Editing a nanobody against the sulfurtransferase complex subunit TusB

Target, TusB from Neiella: MSSVSDRPIALLYVIRDEISGNWLDLVTEDDVIVLVENGVYRQQSQLPPISRIYALTSDCSARSVEPRAQIIDHGQWVDLSLRCQHIIRI

Starting nanobody (VHH): QVQLVESGGGLVQAGGSLRLSCAASRRTIGELVMAWFRQAPGKEREFVAKIIWSTGRTTYGDSVKGRFTISRDNAEYLVYLQMDSLKPEDTAVYYCAAMTESYTDLTPESGLYWGQGTQVTVSS

The site combined helical residues (target Trp23, Asp25, Leu26), strands (target Leu11, His86, Ile88, Ile90) and mostly polar loops (target Asn22, Thr28, Asp30, Asp31, Gln85). CDR1 and CDR2 lay around target Leu11 and His86, while CDR3 reached toward target Asn22 and Ile90. Numbering is sequential along each chain, and residues are the binder's unless marked as the target's.

Nothing was measured in a lab; the structures and outcomes were all computed predictions. Each design was built on, and compared with, the best so far, called the reference.

The first design, p.Ser54Gly + p.Gly111Ser + p.Leu112Glu, gave a large predicted loss. In CDR2, Ser54 had hydrogen-bonded to target His86. In CDR3, Gly111 had grazed target Asn22 and Trp23, and Leu112 had rested against target Asn22 and Leu26. The variant could not be placed reliably. A carboxylate beside target Leu26 may have been costly, but no edit was isolated.

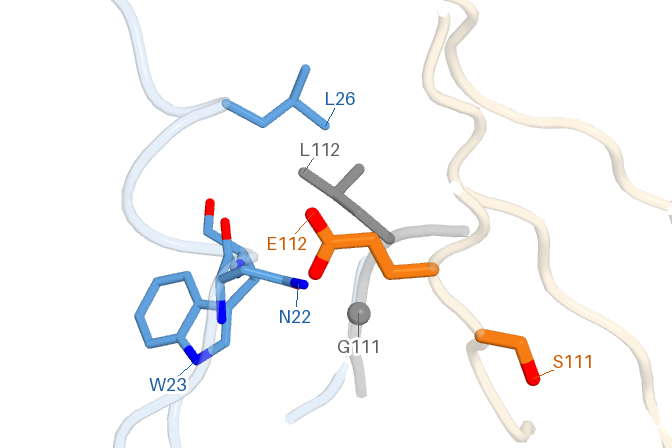
p.Leu112Glu + p.Gly111Ser laid onto the earlier pose, with old side chains gray, new ones orange, and target Asn22, Trp23 and Leu26 blue. These views use one predicted model apiece and draw its polar contacts as dashes; a bond that most other predictions lack is treated as absent in the text.

With p.Thr55Ser in CDR2, predicted binding was essentially unchanged. Serine kept the hydrogen bond to target Gln85 but lost threonine's packing against it, suggesting that the methyl group contributed little.

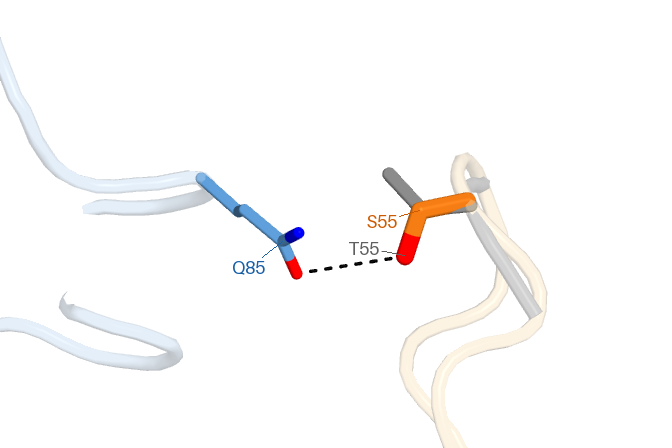
p.Thr55Ser beside target Gln85.

The CDR3 edit p.Tyr103His was predicted to be tolerated. Tyrosine had only brushed target Arg16 and Arg89, and histidine made no lasting contact, so there was apparently little to lose.

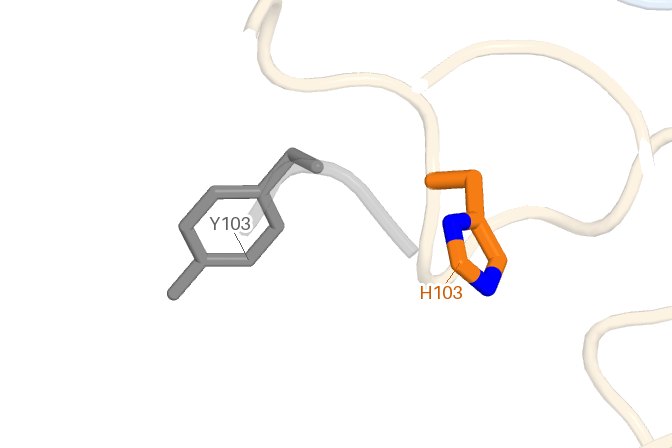
p.Tyr103His, with the old binder laid onto the new pose and no target residue close enough to draw.

Next, p.Ile52Lys + p.Arg57Tyr + p.Pro108Gln scored below the reference. In CDR2, Ile52 had packed against target Ala10, Leu11 and Gln85, and Arg57 had formed a salt bridge with target Asp30. Pro108 in CDR3 had skimmed target Ile19 through Asn22. No dependable pose emerged, so the cost of putting lysine's charge on a largely nonpolar patch is only a plausible explanation.

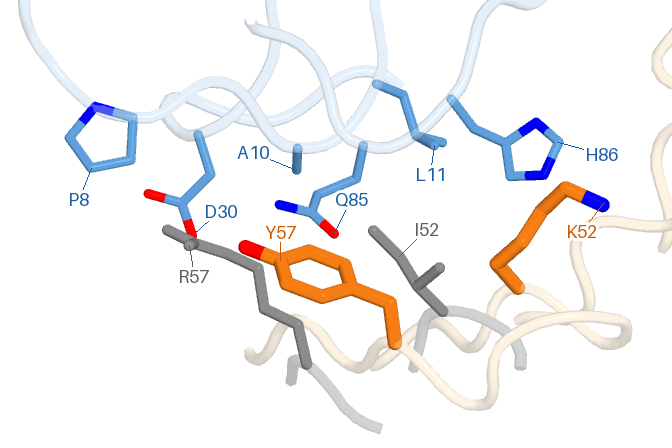
p.Ile52Lys + p.Arg57Tyr near target Ala10, Leu11, Asp30 and Gln85.

With p.Ser54Ala + p.Arg57Tyr, predicted affinity was higher, and this design replaced the start as the reference. Alanine gave up the hydrogen bond to target His86. Tyrosine lost the salt bridge to target Asp30 but still lay against target Ala10 and Gln85. The pose shifted, loosening Thr55 from target Gln85 and ending Lys50's packing with target Leu26. An aromatic ring may suit that surface, although these lost contacts do not explain the gain.

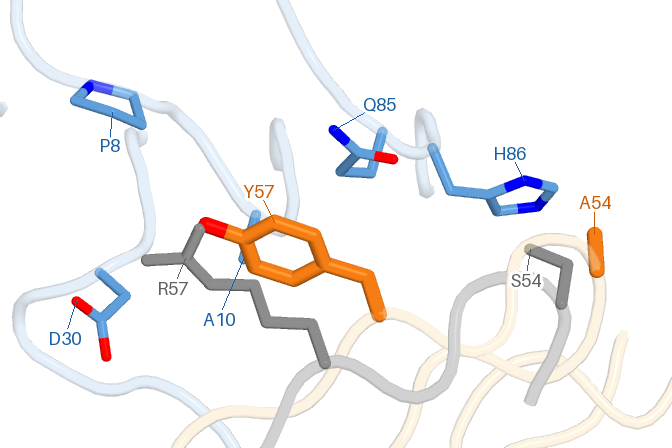
p.Arg57Tyr + p.Ser54Ala with target Ala10, Asp30, Gln85 and His86.

Adding p.Gly111Lys in CDR3 brought a predicted gain, and the edit was carried forward. Neither glycine nor lysine held a steady contact with the target. Elsewhere, Lys50 regained its packing with target Leu26, and Thr59 settled against target Thr28. Replacing a flexible glycine may have changed how the loop sat, making the benefit indirect.

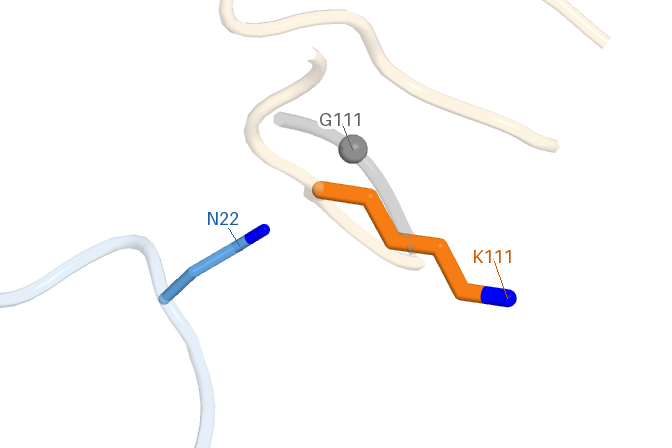
p.Gly111Lys near target Asn22.

The combination p.Ile52Ser + p.Tyr57Gln + p.Leu112Met scored far below the new reference. Ser52 exchanged isoleucine's packing for a hydrogen bond to target His86. Gln57 bonded to target Gln85 but left target Ala10, and Met112 moved from target Asn22 and Trp23 to target Leu26. The new polar bonds probably could not compensate for the packing lost at target Ala10 and Leu11, though any of the edits could have contributed.

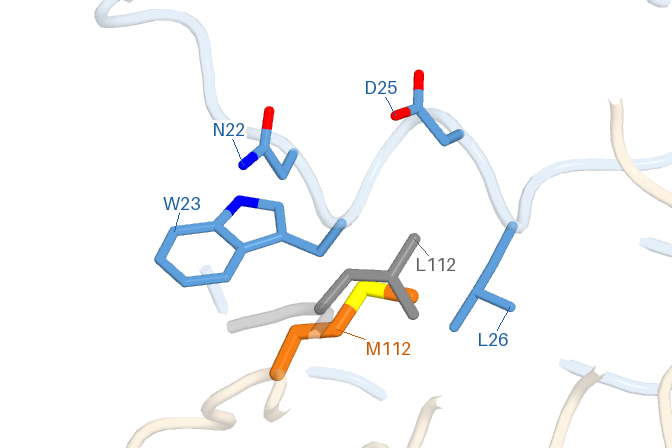
p.Leu112Met among target Asn22, Trp23, Asp25 and Leu26.

For p.Thr55Ser + p.Met99Val, predicted affinity stayed about level. Position 55 only grazed target Gln85 either way. In CDR3, the shorter valine no longer reached target Leu26 but kept target Trp23 and Ile88, while Ser110 also met target Trp23. A smaller hydrophobic side chain seemed sufficient, but the reference stayed as it was.

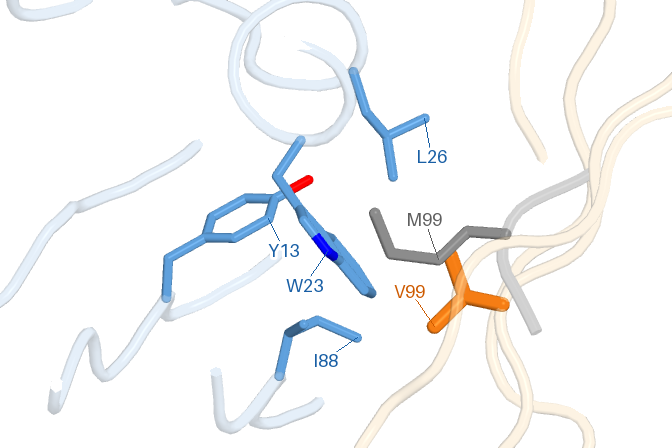
p.Met99Val with target Tyr13, Trp23, Leu26 and Ile88.

The CDR3 edits p.Met99Thr + p.Ser110Lys + p.Leu112Ala reduced predicted binding. Threonine kept methionine's contact with target Leu26 but let go of target Trp23 and Ile88. Lys110 lay against target Ile88 and Ile90, which serine had merely skimmed, and Ala112 still met target Asn22 and Trp23. Ala97 and Trp114 picked up target Leu26, while Phe37, Lys50 and Ile52 each lost some packing. Threonine is about valine's size, so its hydroxyl may have been a poor match for this greasy patch, but the accompanying edits leave that uncertain.

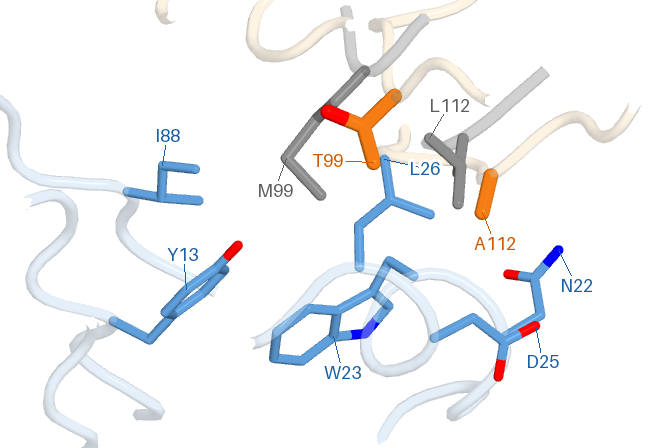
p.Leu112Ala + p.Met99Thr with target Asn22, Trp23, Leu26 and Ile88.

The design p.Thr55Ser + p.Met99Val + p.Thr104Tyr scored about level with the reference. Ser55 hydrogen-bonded to target Gln85, and Val99 retained only target Trp23 from methionine's partners. Position 104 in CDR3 had no consistent partner as threonine or tyrosine, which may be why the added bulk was accommodated.

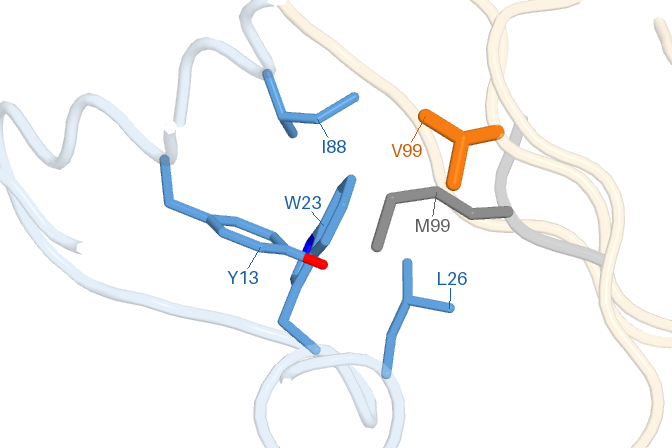
p.Met99Val near target Tyr13, Trp23, Leu26 and Ile88.

On its own, p.Pro108Gly was predicted to be tolerated. Neither residue engaged the target steadily. Swapping rigid proline for flexible glycine can loosen a loop, but this part of CDR3 apparently did not depend on the ring.

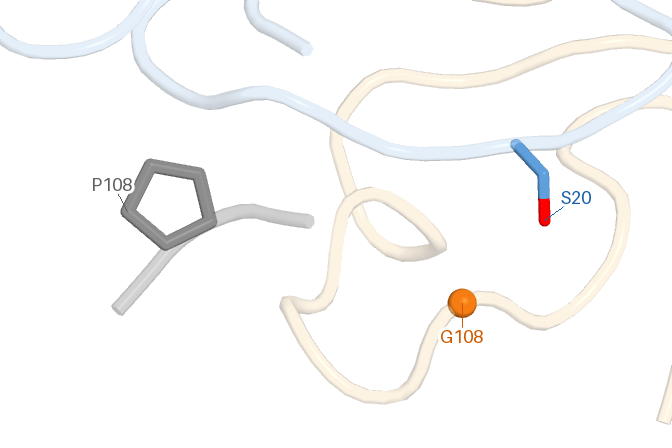
p.Pro108Gly near target Ser20, with the old binder laid onto the new pose.

The single edit p.Ile52Asn was predicted to be severely damaging. Isoleucine's packing against target Ala10, Leu11 and Gln85 gave way to hydrogen bonds with target Gln85 and His86, and Tyr57 gained another to target Asp30. Because asparagine is broadly similar in size and nothing else was edited, this pointed to a need for nonpolar surface at position 52. Exposed hydrogen bonds largely replace bonds to water, so they often repay little of what is lost by giving up hydrophobic packing.

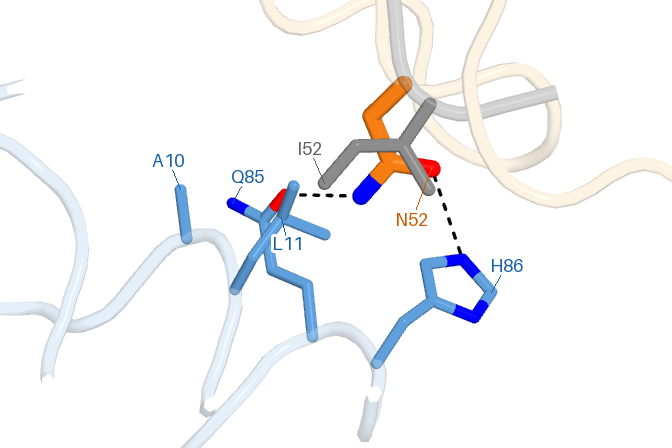
p.Ile52Asn with target Ala10, Leu11, Gln85 and His86.

With p.Val33Ile + p.Lys50Met, predicted affinity was much lower. Val33 in CDR1 had sat against target Leu11 and Leu26. Lys50 in CDR2 had touched both leucines too, while hydrogen-bonding to target Thr28 and the backbone of target Leu26 and forming a salt bridge with target Asp31. The variant had no trustworthy pose. Methionine can mimic lysine's hydrocarbon stem but not its charged tip, a likely cause, although crowding by the larger Ile33 could not be excluded.

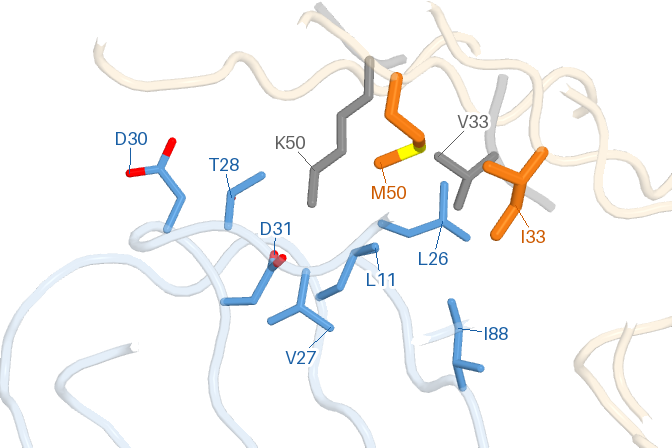
p.Lys50Met + p.Val33Ile among target Leu11, Leu26, Thr28 and Asp31.

The CDR2 set p.Lys50Trp + p.Ile52Thr + p.Tyr57Asn produced a large predicted loss. The complex could not be modelled with confidence, so only the old contacts offer clues. Tryptophan is bulky and cannot replace lysine's salt bridge to target Asp31, while threonine and asparagine offer less nonpolar surface where Ile52 and Tyr57 had covered target Ala10. Several of these changes may have acted together.

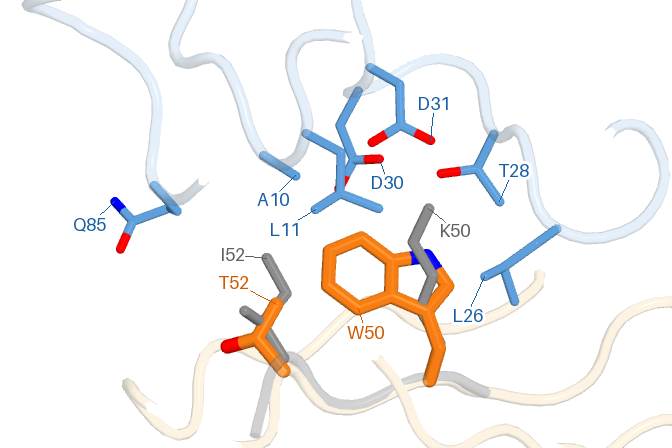
p.Lys50Trp + p.Ile52Thr laid onto the earlier pose, with target Ala10, Leu11, Leu26, Thr28 and Asp31.

After p.Ser110Asn, predicted binding was about the same. Serine had lightly touched target Ile88, Arg89 and Ile90, and asparagine hydrogen-bonded to the backbone of target Arg89. Meanwhile, Lys50 and Thr59 lost packing with target Thr28, and Thr59 lost its hydrogen bond to target Asp30, so the changes may have cancelled out.

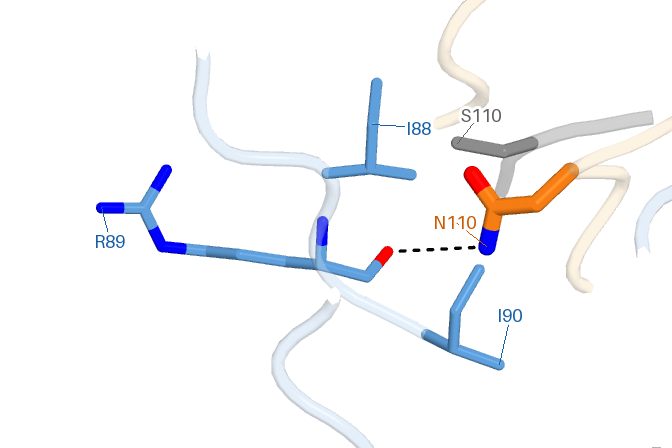
p.Ser110Asn beside target Ile88, Arg89 and Ile90.

The design p.Leu32Ile + p.Ala54Ser + p.Thr107Asp scored above the reference and took its place. In CDR1, Leu32 had rested against target Ile88, whereas isoleucine met target His86 as well. The restored Ser54 brushed target Gln85 and His86, and position 107 in CDR3 had no stable contact before or after. Isoleucine's different branching may have fitted the strand better, but the credit could not be divided among the edits.

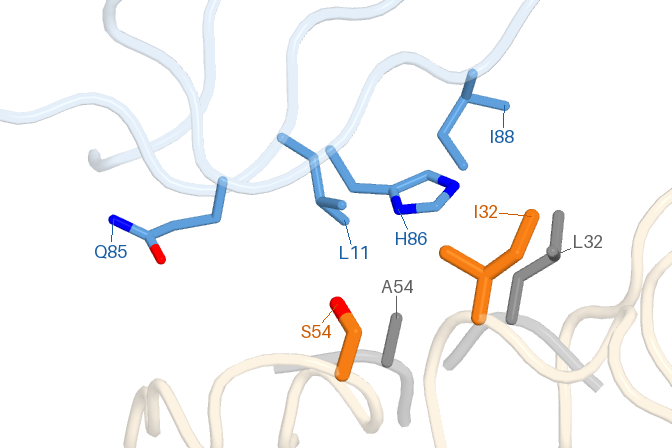
p.Leu32Ile + p.Ala54Ser with target Leu11, Gln85, His86 and Ile88.

Then p.Thr55Ser + p.Asp107Gly left predicted affinity essentially unchanged. Serine again kept the hydrogen bond to target Gln85 without threonine's packing. Neither residue at 107 held on to the target, though Ser110 gained a bond to the backbone of target Arg89. The charge at 107 therefore seemed dispensable here. Neither edit was kept.

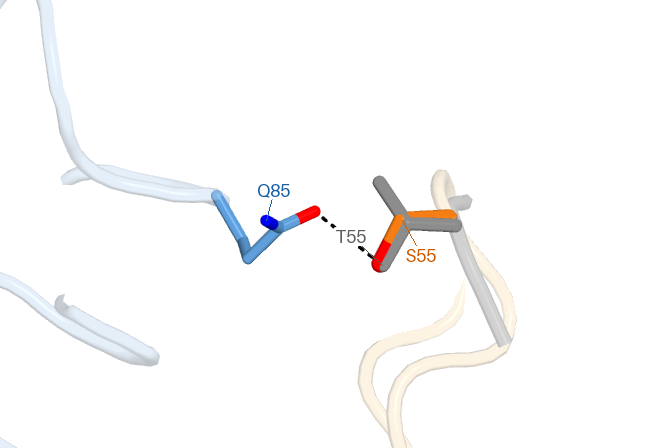
p.Thr55Ser next to target Gln85.

The CDR3 combination p.Met99Val + p.Pro108Ala + p.Glu109Asp improved predicted binding and became the reference. Valine kept target Trp23 and Ile88 while releasing target Leu26. Pro108 and Glu109 had hovered near target Ser20; now Ala108 grazed target Arg16 and Arg89, and Asp109 formed a salt bridge with target Arg16 and lay against target Ile90. The backbones of Leu106 and Asp107 gained hydrogen bonds to target Arg89 and Arg16, respectively, and framework Arg45 bonded to target Asn22. Since earlier designs containing Val99 were neutral, the repositioned loop is the likelier source of the gain, though no edit was tested alone.

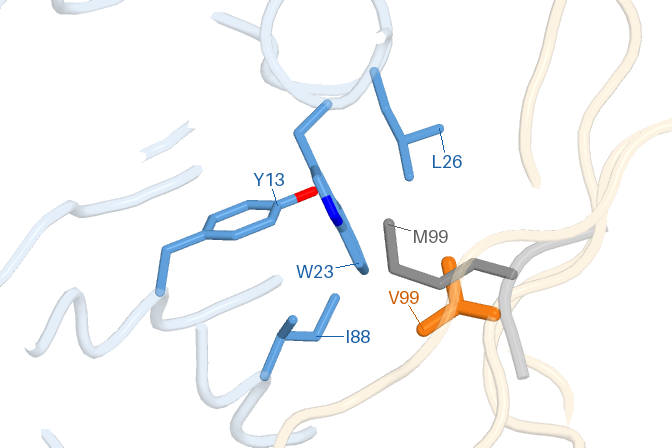
p.Met99Val among target Tyr13, Trp23, Leu26 and Ile88.

That design was the best overall, scoring far above the start with a confidently predicted interface. It carried p.Leu32Ile + p.Arg57Tyr + p.Met99Val + p.Thr107Asp + p.Pro108Ala + p.Glu109Asp + p.Gly111Lys, position 54 having returned to serine.

Final nanobody: QVQLVESGGGLVQAGGSLRLSCAASRRTIGEIVMAWFRQAPGKEREFVAKIIWSTGYTTYGDSVKGRFTISRDNAEYLVYLQMDSLKPEDTAVYYCAAVTESYTDLDADSKLYWGQGTQVTVSS

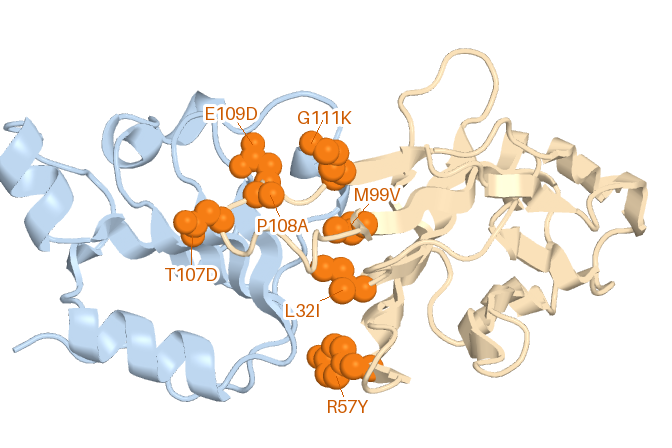
The whole final complex, with the target pale blue, the binder pale orange and side chains that differ from the start as orange spheres.

For this target, the predictions favor a hydrophobic side chain at position 52, where isoleucine covered target Ala10 and Leu11. They also favor lysine at 50, with its stem against target Leu11 and its tip engaging target Thr28, Asp31 and the Leu26 backbone, although it was only replaced alongside other edits. Around that core, the best design placed Ile32 on target His86, Val33 on target Leu11 and Tyr57 on target Ala10 and Gln85, with Thr59 bonding to target Asp30. Either threonine or serine served at 55.

In CDR3, the favored pattern is methionine or valine at 99 against target Trp23 and Ile88, leucine at 112 by target Asn22 and Trp23, and lysine rather than glycine at 111, in a loop that brings Asp109 to target Arg16 and Ser110 to the backbone of target Arg89. Positions 103, 104, 107 and 108 appeared more forgiving. The predictions argue against polar or charged residues at 52, against removing the charge at 50 and, less certainly, against threonine at 99 or glutamate at 112. Above all, they discourage trading the hydrophobic packing at target Ala10 and Leu11 for extra hydrogen bonds.